Mutating a nanobody against the Bacillaceae UPF0738 protein BN1002_00961

Target sequence: MKKRVLVTDSEIQNSELILKTNEAIDGLSPRGQMLVDSDQLSFVYLMEEGDEYVYILLPESVWADMKKGYDESLPVFLQAKESRIGLTGFNDELGYLAENIKGNSNYGETMAAKVETIFY

Starting nanobody (VHH) sequence: QVQLVESGGGLVQAGGSLRLSCAASGFTSEPLLMAWYRQAPGKQRELVAAIFGSGIKDYADFVKGRFTISRGNAKNTVYLQMNSLSVEDTAVYYCATLGPLRDIGNFDYWGQGTQVTVSS

The two are predicted to dock like this:
Amino acid sequence: MKKRVLVTDSEIQNSELILKTNEAIDGLSPRGQMLVDSDQLSFVYLMEEGDEYVYILLPESVWADMKKGYDESLPVFLQAKESRIGLTGFNDELGYLAENIKGNSNYGETMAAKVETIFY
Amino acid sequence: QVQLVESGGGLVQAGGSLRLSCAASGFTSEPLLMAWYRQAPGKQRELVAAIFGSGIKDYADFVKGRFTISRGNAKNTVYLQMNSLSVEDTAVYYCATLGPLRDIGNFDYWGQGTQVTVSS
């Protein structure tokens, strides 16, 4: 059964970007891949649990910190209570996708406009 | 030019099985993600199943173990084995592939669809 993990908050602390969730993350491993979900105005970072993907949902509310972490080349972590997991490839994938979305109406006007405002 | 051609649809009695095929052509490399969507009359198009280049699979909750997505020996062919069909499965089934946009809210390429009709 596929699982979706919503990131609800973020912070930059000790030169790290921390993406926070209330969901359990034990047993997840990073895939180093990111997708767009233009219908939900989100980026999606892929993790694995066993032989299934788990989708880490990155809503607009955390994009400002993601942009700052990207500009400063900060390592990125997913954190839940007592656990945290490094998200490999996060900044490379984010940069690739943000550049693809910039000025590109194929993602829809709303997604493109928000990405342009926050990341550019 | 990318083309997706679905086949294998038709009329089947409830409880029966069908196997859908999708042949993809025109790609310079293996597609990142191939998926089956369906659209019943008066409803929104919805994901049924997806298979990533890694072989990891994703299924909608309504599938409940009845359908299996798989890849053929030709890496650009995808199948959907549909078992225990019910009237609620009646829809046009579309093959789609994720391309350079990497947007699960708006897949890059779509086939024309194949009709599946389940009679009681």

The site on BN1002_00961 combines strands and helices. The binder's CDR3 loop lies along the target strand containing Leu35, Val36 and Asp37, and reaches the target's helical residues Ser38, Glu93, Tyr96, Leu97, Asn106 and Tyr107. CDR2 meets a patch around target Tyr53.

Computation, not experiment, supplies every structure here and every verdict on whether binding rises, falls or holds steady. Residues are numbered sequentially along each chain, without an antibody numbering scheme. All mutations are in the binder, and each variant is made from and compared with the incumbent, the best design so far.

Variant 1. Binder Tyr59 in CDR2 grazes target Lys2, and binder Gly105 in CDR3 only brushes target residues Val36 to Asp39. What do Y59Q and G105R do? Prediction: The variant ranks worse. Gln59 makes no lasting contact. Arg105 lies against target Asp37 and Asp39 and forms a salt bridge with the former, but it also approaches target Arg4, whose like charge may offset the gain.

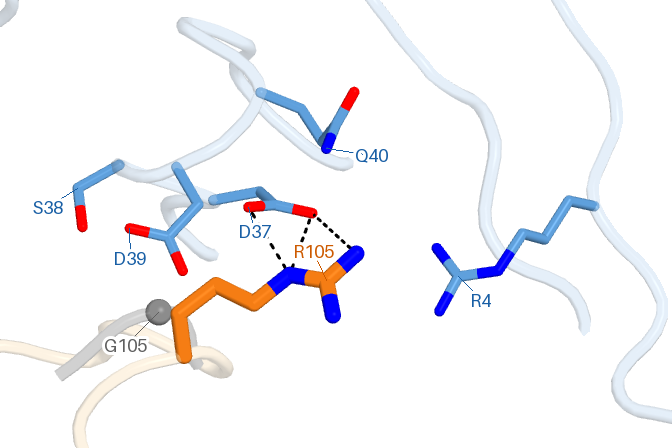
G105R near target Arg4, Asp37 and Asp39, with the old side chain gray, the new one orange and target residues blue. These views use one predicted model apiece and draw its polar contacts as dashes; the discussion ignores those that don't recur across predictions.

Variant 2. Binder Asp103 touches target Val36 and Tyr107 and hydrogen-bonds to the side chain and backbone of target Ser38. Binder Asn106 hydrogen-bonds to the backbone of the target's own Asn106. How do D103H and N106Y fare? Prediction: This is expected to be a weaker binder. His103 still bonds to the side chain of target Ser38 but not its backbone, and Tyr106 has no steady partner. The lost hydrogen bonds are a plausible cause.

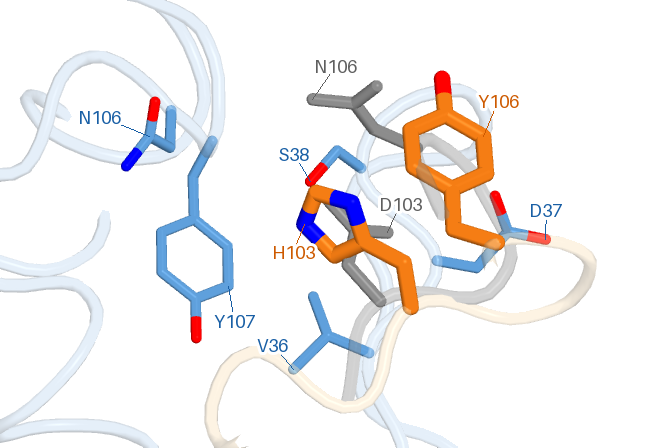
D103H and N106Y with target Ser38, Asn106 and Tyr107.

Variant 3. Binder Asp103 holds target Ser38 but sits near the like charge of target Asp37, which binder Gly105 skims. What follows from D103Y with G105D? Prediction: It ranks far worse, and no reliable bound arrangement emerges. Tyrosine may be too bulky to replace aspartate, while the new Asp105 would face an acidic stretch of the target.

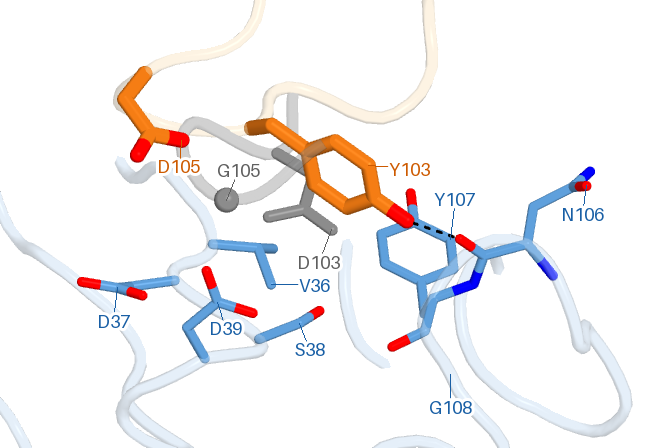
D103Y and G105D with target Asp37, Ser38, Asp39 and Tyr107.

Variant 4. Binder Asp58 rests against target Lys2. Binder Ile104 touches target Asp37 and pairs backbone to backbone with target Val36. What about D58W and I104K? Prediction: Predicted affinity is much lower, and the binder cannot be placed with confidence. Putting a charge against the strand could be costly, as could swapping a small acid for a large ring.

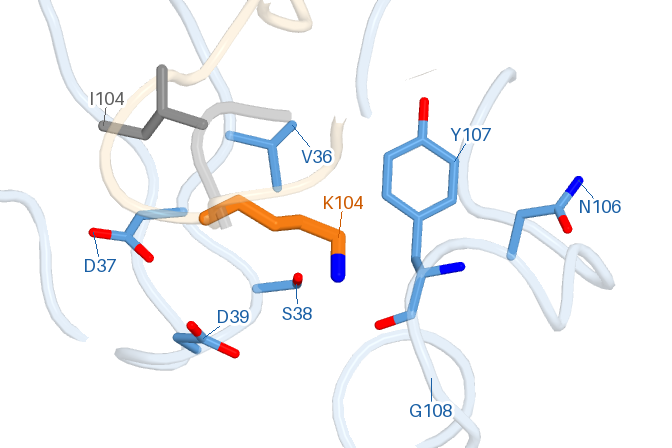
I104K laid onto the incumbent's pose, near target Val36, Asp37 and Ser38.

Variant 5. Binder Arg102 lies across target Leu35, Tyr96 and Leu97, pairs with the backbone of target Val36 and forms a salt bridge with target Glu93. What happens with R102K plus D58N, at the contact with target Lys2? Prediction: Predicted affinity is essentially unchanged, so the incumbent stays. Lys102 keeps the pairing and salt bridge and adds a hydrogen bond to the backbone of target Met34, while Asn58 only grazes target Tyr53 and Tyr55. Either long, positive side chain seems to fit position 102.

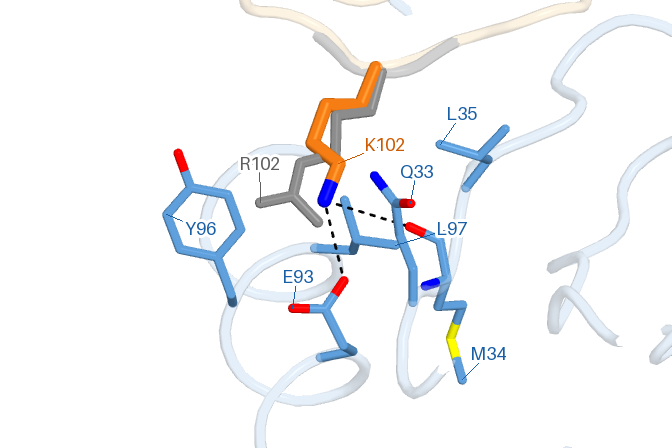
R102K among target Met34, Leu35, Glu93 and Leu97.

Variant 6. Binder Ile56 leans on target Glu52 and Tyr53, and binder Asp103 bonds to target Ser38. Where do I56L and D103H lead? Prediction: The pair ranks far worse and yields no trustworthy complex. Histidine may again miss a bond to target Ser38. The steeper fall than in variant 2 hints that Leu56 also costs something.

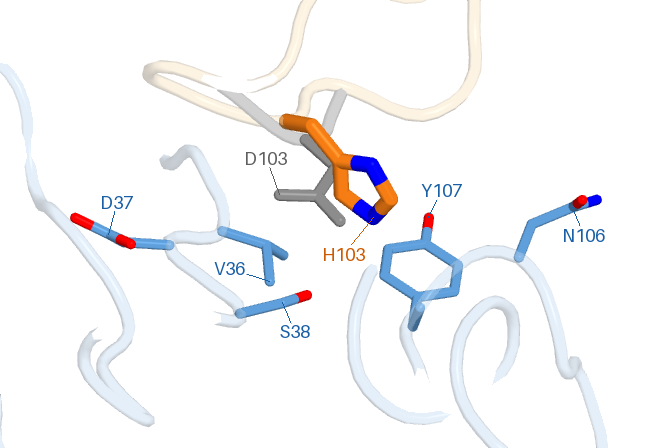
D103H beside target Val36, Ser38 and Tyr107.

Variant 7. Binder Leu101 contacts target Asn106 and Tyr107, its backbone hydrogen-bonding to the latter, while binder Arg102 reaches target Glu93. What is the effect of L101N and R102V? Prediction: A much weaker binder is expected, with its placement unresolved. Valine cannot form the salt bridge, and both replacements probably offer less surface for packing.

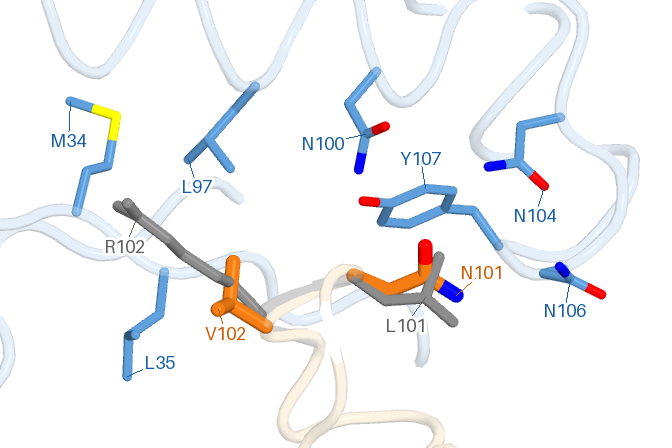
L101N and R102V with target Leu35, Leu97, Asn106 and Tyr107.

Variant 8. Binder Ile56 meets target Glu52 and Tyr53, and binder Leu101 meets target Asn106 and Tyr107. How does I56L with L101V compare? Prediction: It ranks far worse. No dependable pose is available to explain why. Both positions remain aliphatic, which suggests that length or branching matters at one or both.

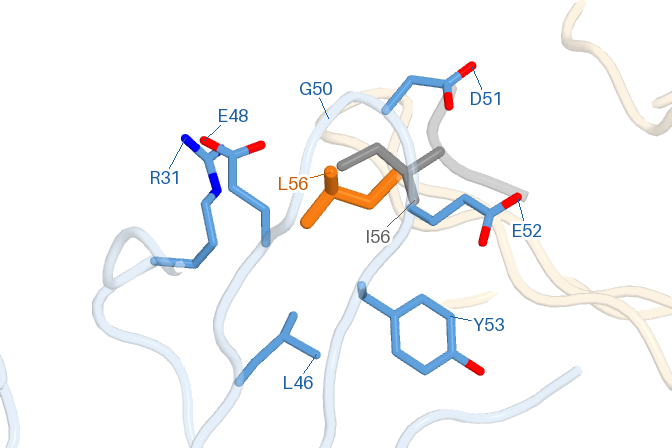
I56L near target Asp51, Glu52 and Tyr53.

Variant 9. Binder Pro100 lightly touches target Tyr96, Asn100 and Tyr107, and binder Asp103 bonds to target Ser38. What do P100T and D103T bring? Prediction: Predicted affinity is far lower, and the bound geometry is uncertain. Losing proline may loosen CDR3, and threonine, although polar, may not reproduce the hydrogen bonds of a carboxylate.

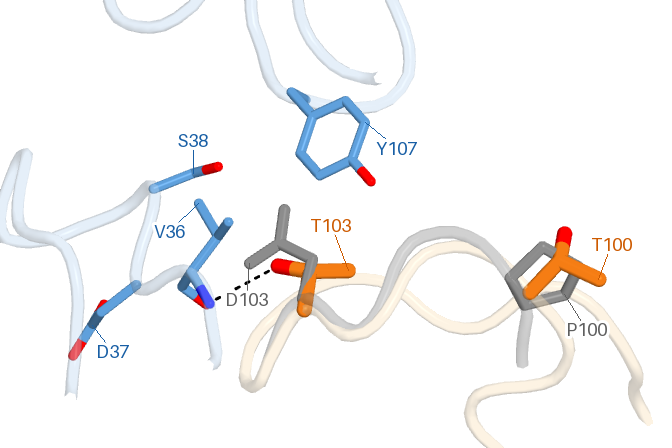
P100T and D103T with target Val36, Ser38 and Tyr107.

Variant 10. Binder Ser54 hydrogen-bonds to target Tyr53, and binder Leu101 rests on target Asn106 and Tyr107. How do S54D and L101R fare? Prediction: The variant ranks better and becomes the incumbent. Asp54 keeps the hydrogen bond and gains a salt bridge with target Arg31, despite the nearby negative charge of target Glu48. Arg101 preserves leucine's contacts and bonds to the backbone of target Asn106, which binder Asn106 releases. Binder Ile104 also gains contact with target Leu35 and Tyr55. Adding polar partners while preserving packing probably helps, though neither mutation can be credited alone.

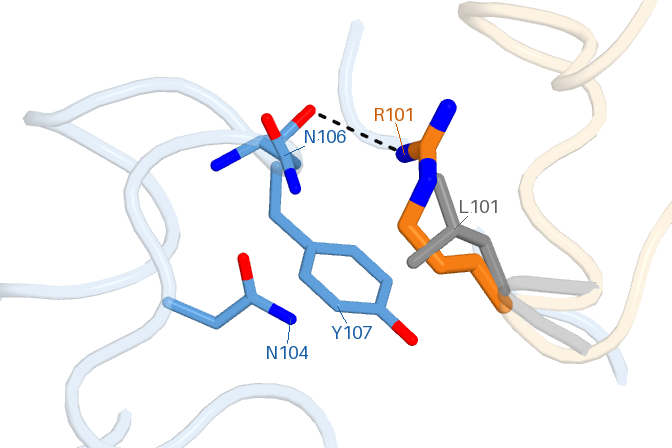
L101R beside target Asn104, Asn106 and Tyr107.

Variant 11. Binder Arg102 bridges to target Glu93, binder Ile104 touches target Leu35, Asp37 and Tyr55, and both pair with the backbone of target Val36. What follows from R102K and I104L? Prediction: Predicted affinity is higher, and both mutations pass into the new incumbent. These contacts persist, and Lys102 adds a bond to the backbone of target Met34. The backbone of binder Pro100 now bonds to target Tyr96 and Asn100, and binder Asn106 takes back its bond from Arg101. The loop may be settling more snugly, through either mutation or both.

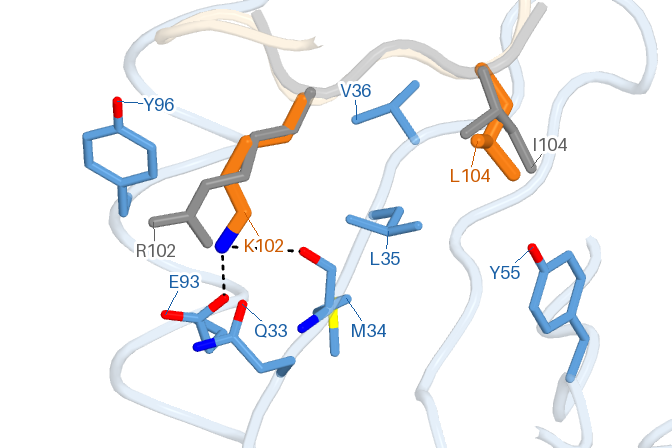
R102K and I104L with target Met34, Leu35, Val36, Tyr55 and Glu93.

Variant 12. Binder Asp58 now forms a salt bridge with target Lys2, and binder Arg101 lies on target Asn106 and Tyr107. What about D58N and R101V? Prediction: This is expected to be a much weaker binder. Asn58 trades the salt bridge for hydrogen bonds to target Tyr53 and Tyr55. Val101 keeps the packing but loses its backbone bond to target Tyr107, and the bonds recently gained by binder Pro100 and Lys102 vanish. A short side chain branched near the backbone may unseat the loop.

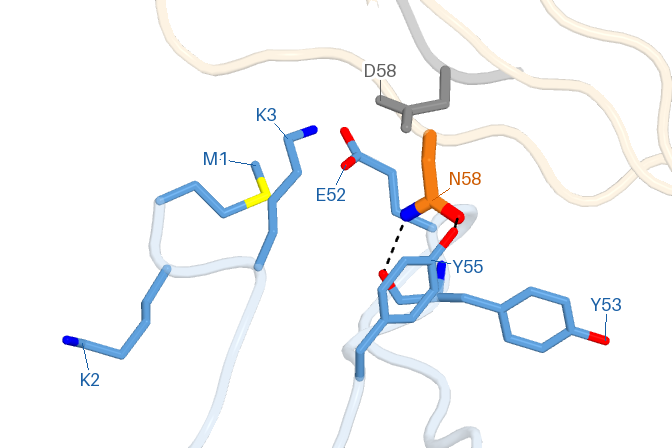
D58N near target Lys2, Tyr53 and Tyr55.

Variant 13. Binder Asp58 and Lys102 form salt bridges with target Lys2 and Glu93, respectively. Where does D58N with K102R rank? Prediction: It ranks worse. Arg102 makes the same contacts as lysine, but Asn58 leaves target Lys2 for target Tyr53, and binder Asp54 and Pro100 lose their hydrogen bonds. Taken with variant 5, this could mean that Asn58 carries a cost and Lys102 an offsetting benefit, though neither is tested alone.

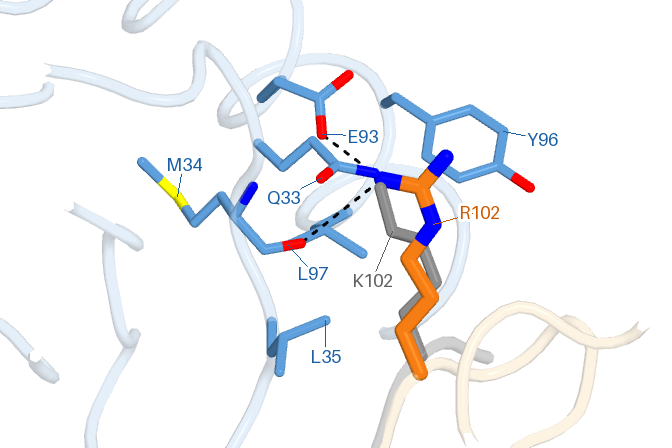
K102R among target Met34, Leu35, Glu93 and Tyr96.

Variant 14. Binder Tyr59 just reaches target Met1, and binder Leu98 sits against target Leu35. What do Y59R and L98K do? Prediction: Predicted affinity is much lower, with no convincing complex. Replacing one partner in a leucine pair with a charged residue is a plausible cause, but Arg59 may contribute.

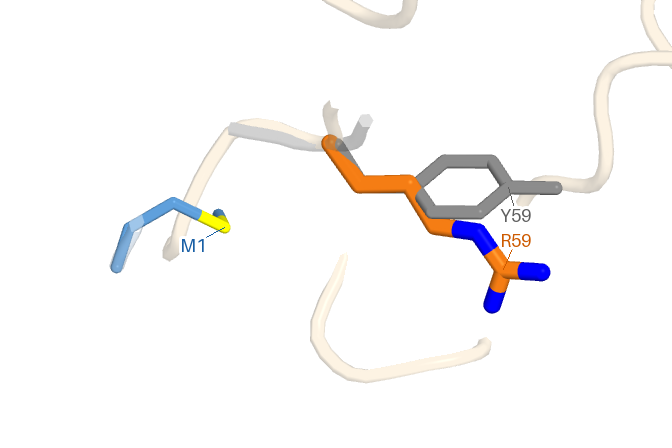
Y59R laid onto the incumbent's pose, with target Met1.

Variant 15. Binder Asp54 engages target Arg31 and Tyr53, and binder Asp103 bonds to target Ser38. How do D54N and D103F compare with the incumbent? Prediction: They rank far worse, leaving the binding mode undetermined. Asparagine lacks the charge for a salt bridge and phenylalanine's ring cannot replace the hydrogen bonds, so both loops may lose their hold.

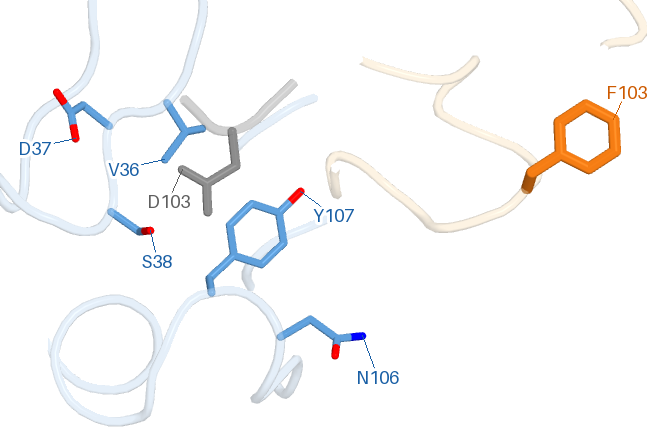
D103F laid onto the incumbent's pose, near target Ser38 and Tyr107.

Variant 16. Binder Asp54 pairs with target Arg31, while binder Arg101 contacts target Asn106 and Tyr107. What results from D54F and R101V? Prediction: A far weaker binder is expected, and its contacts cannot be read reliably. Phenylalanine would place a nonpolar ring near charged target residues, and valine may disturb CDR3 as suggested for variant 12.

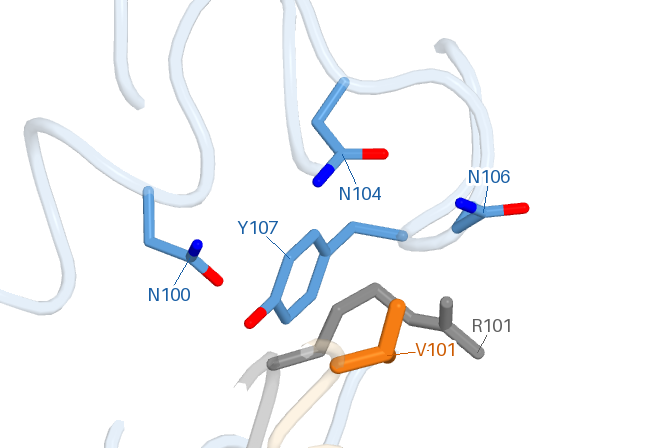
R101V beside target Asn100, Asn106 and Tyr107.

Variant 17. Binder Ile56 touches target Asp51, Glu52 and Tyr53, whereas binder Phe107 has no persistent target contact. What is the effect of I56M and F107P? Prediction: Predicted affinity is lower. Met56 exchanges target Glu52 for target Glu48, and Pro107 stays off the interface. These contacts do little to explain the decline, though proline might alter the shape of CDR3.

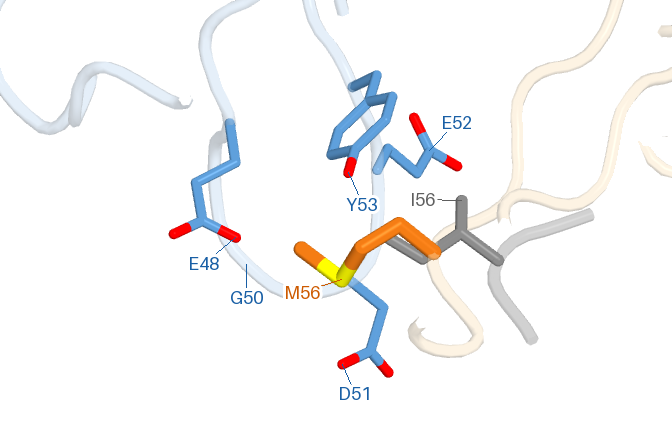
I56M with target Glu48, Asp51, Glu52 and Tyr53.

Variant 18. Binder Phe52 lies against target Tyr53, and binder Arg101 against target Asn106 and Tyr107. How do F52L and R101Y fare? Prediction: The variant ranks far worse. Both new residues keep those partners, and Tyr101 even hydrogen-bonds to target Asn106. However, binder Pro100 loses its bond to target Asn100, and binder Lys102 loses contact with target Tyr96. A shifted loop or the missing ring at position 52 may matter, but the contacts only partly explain so large a drop.

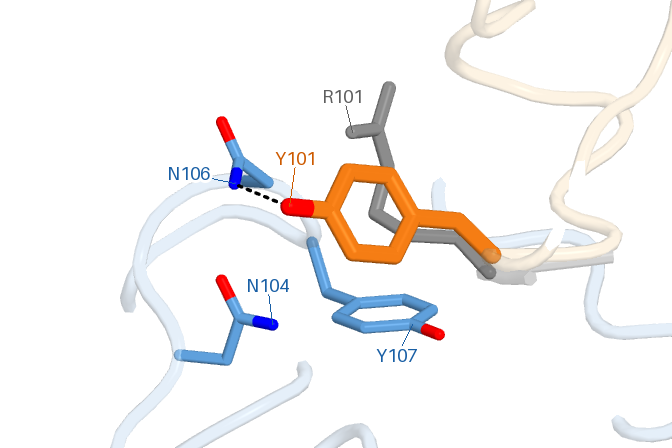
R101Y beside target Asn104, Asn106 and Tyr107.

Variant 19. Binder Tyr59 grazes target Met1, and binder Gly105 skims target Val36 to Asp39. What happens with Y59F and G105E? Prediction: This is expected to be a weaker binder. Phe59 has no steady contact. Glu105 presses against target Asp37 and Asp39, and binder Leu104 loses touch with the former. Repulsion among the acids is a likely reason.

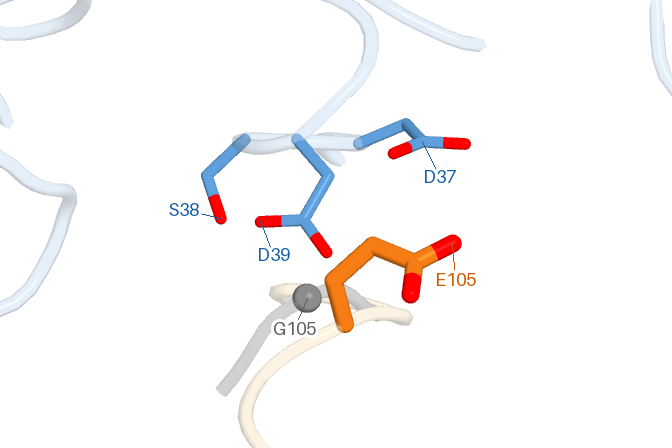
G105E next to target Asp37, Ser38 and Asp39.

The best design overall is variant 11, which carries S54D, L101R, R102K and I104L. It ranks far better than the starting nanobody, and its interface is predicted with moderate confidence.

Final sequence: QVQLVESGGGLVQAGGSLRLSCAASGFTSEPLLMAWYRQAPGKQRELVAAIFGDGIKDYADFVKGRFTISRGNAKNTVYLQMNSLSVEDTAVYYCATLGPRKDLGNFDYWGQGTQVTVSS

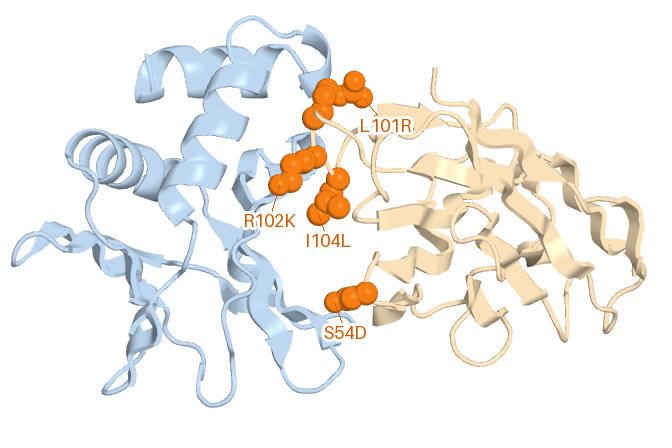
The whole final complex, with the target pale blue, the binder pale orange and side chains that differ from the start as orange spheres.

The predictions favor a binder whose CDR3 positions 100 to 104 carry the interface, with backbone pairing to target Val36. They favor proline at 100, arginine at 101 against target Asn106 and Tyr107, and a long positive side chain at 102, lysine in the best design, that crosses target Leu35 and reaches target Glu93. Aspartate suits 103, where it hydrogen-bonds to target Ser38, and leucines at 98 and 104 cover target Leu35. In CDR2, the favored arrangement has Phe52 and Ile56 against target Tyr53, with Asp54 and Asp58 answering the positive charges of target Arg31 and Lys2.

Because the mutations come in pairs, the cautions are inferences. Every variant that replaces binder Asp103 or Ile56 ranks worse, as does every one with valine, asparagine or tyrosine at 101, or lysine at 98 or 104. Both positive and negative side chains at 105 accompany lower predicted affinity, so the predictions favor keeping glycine there.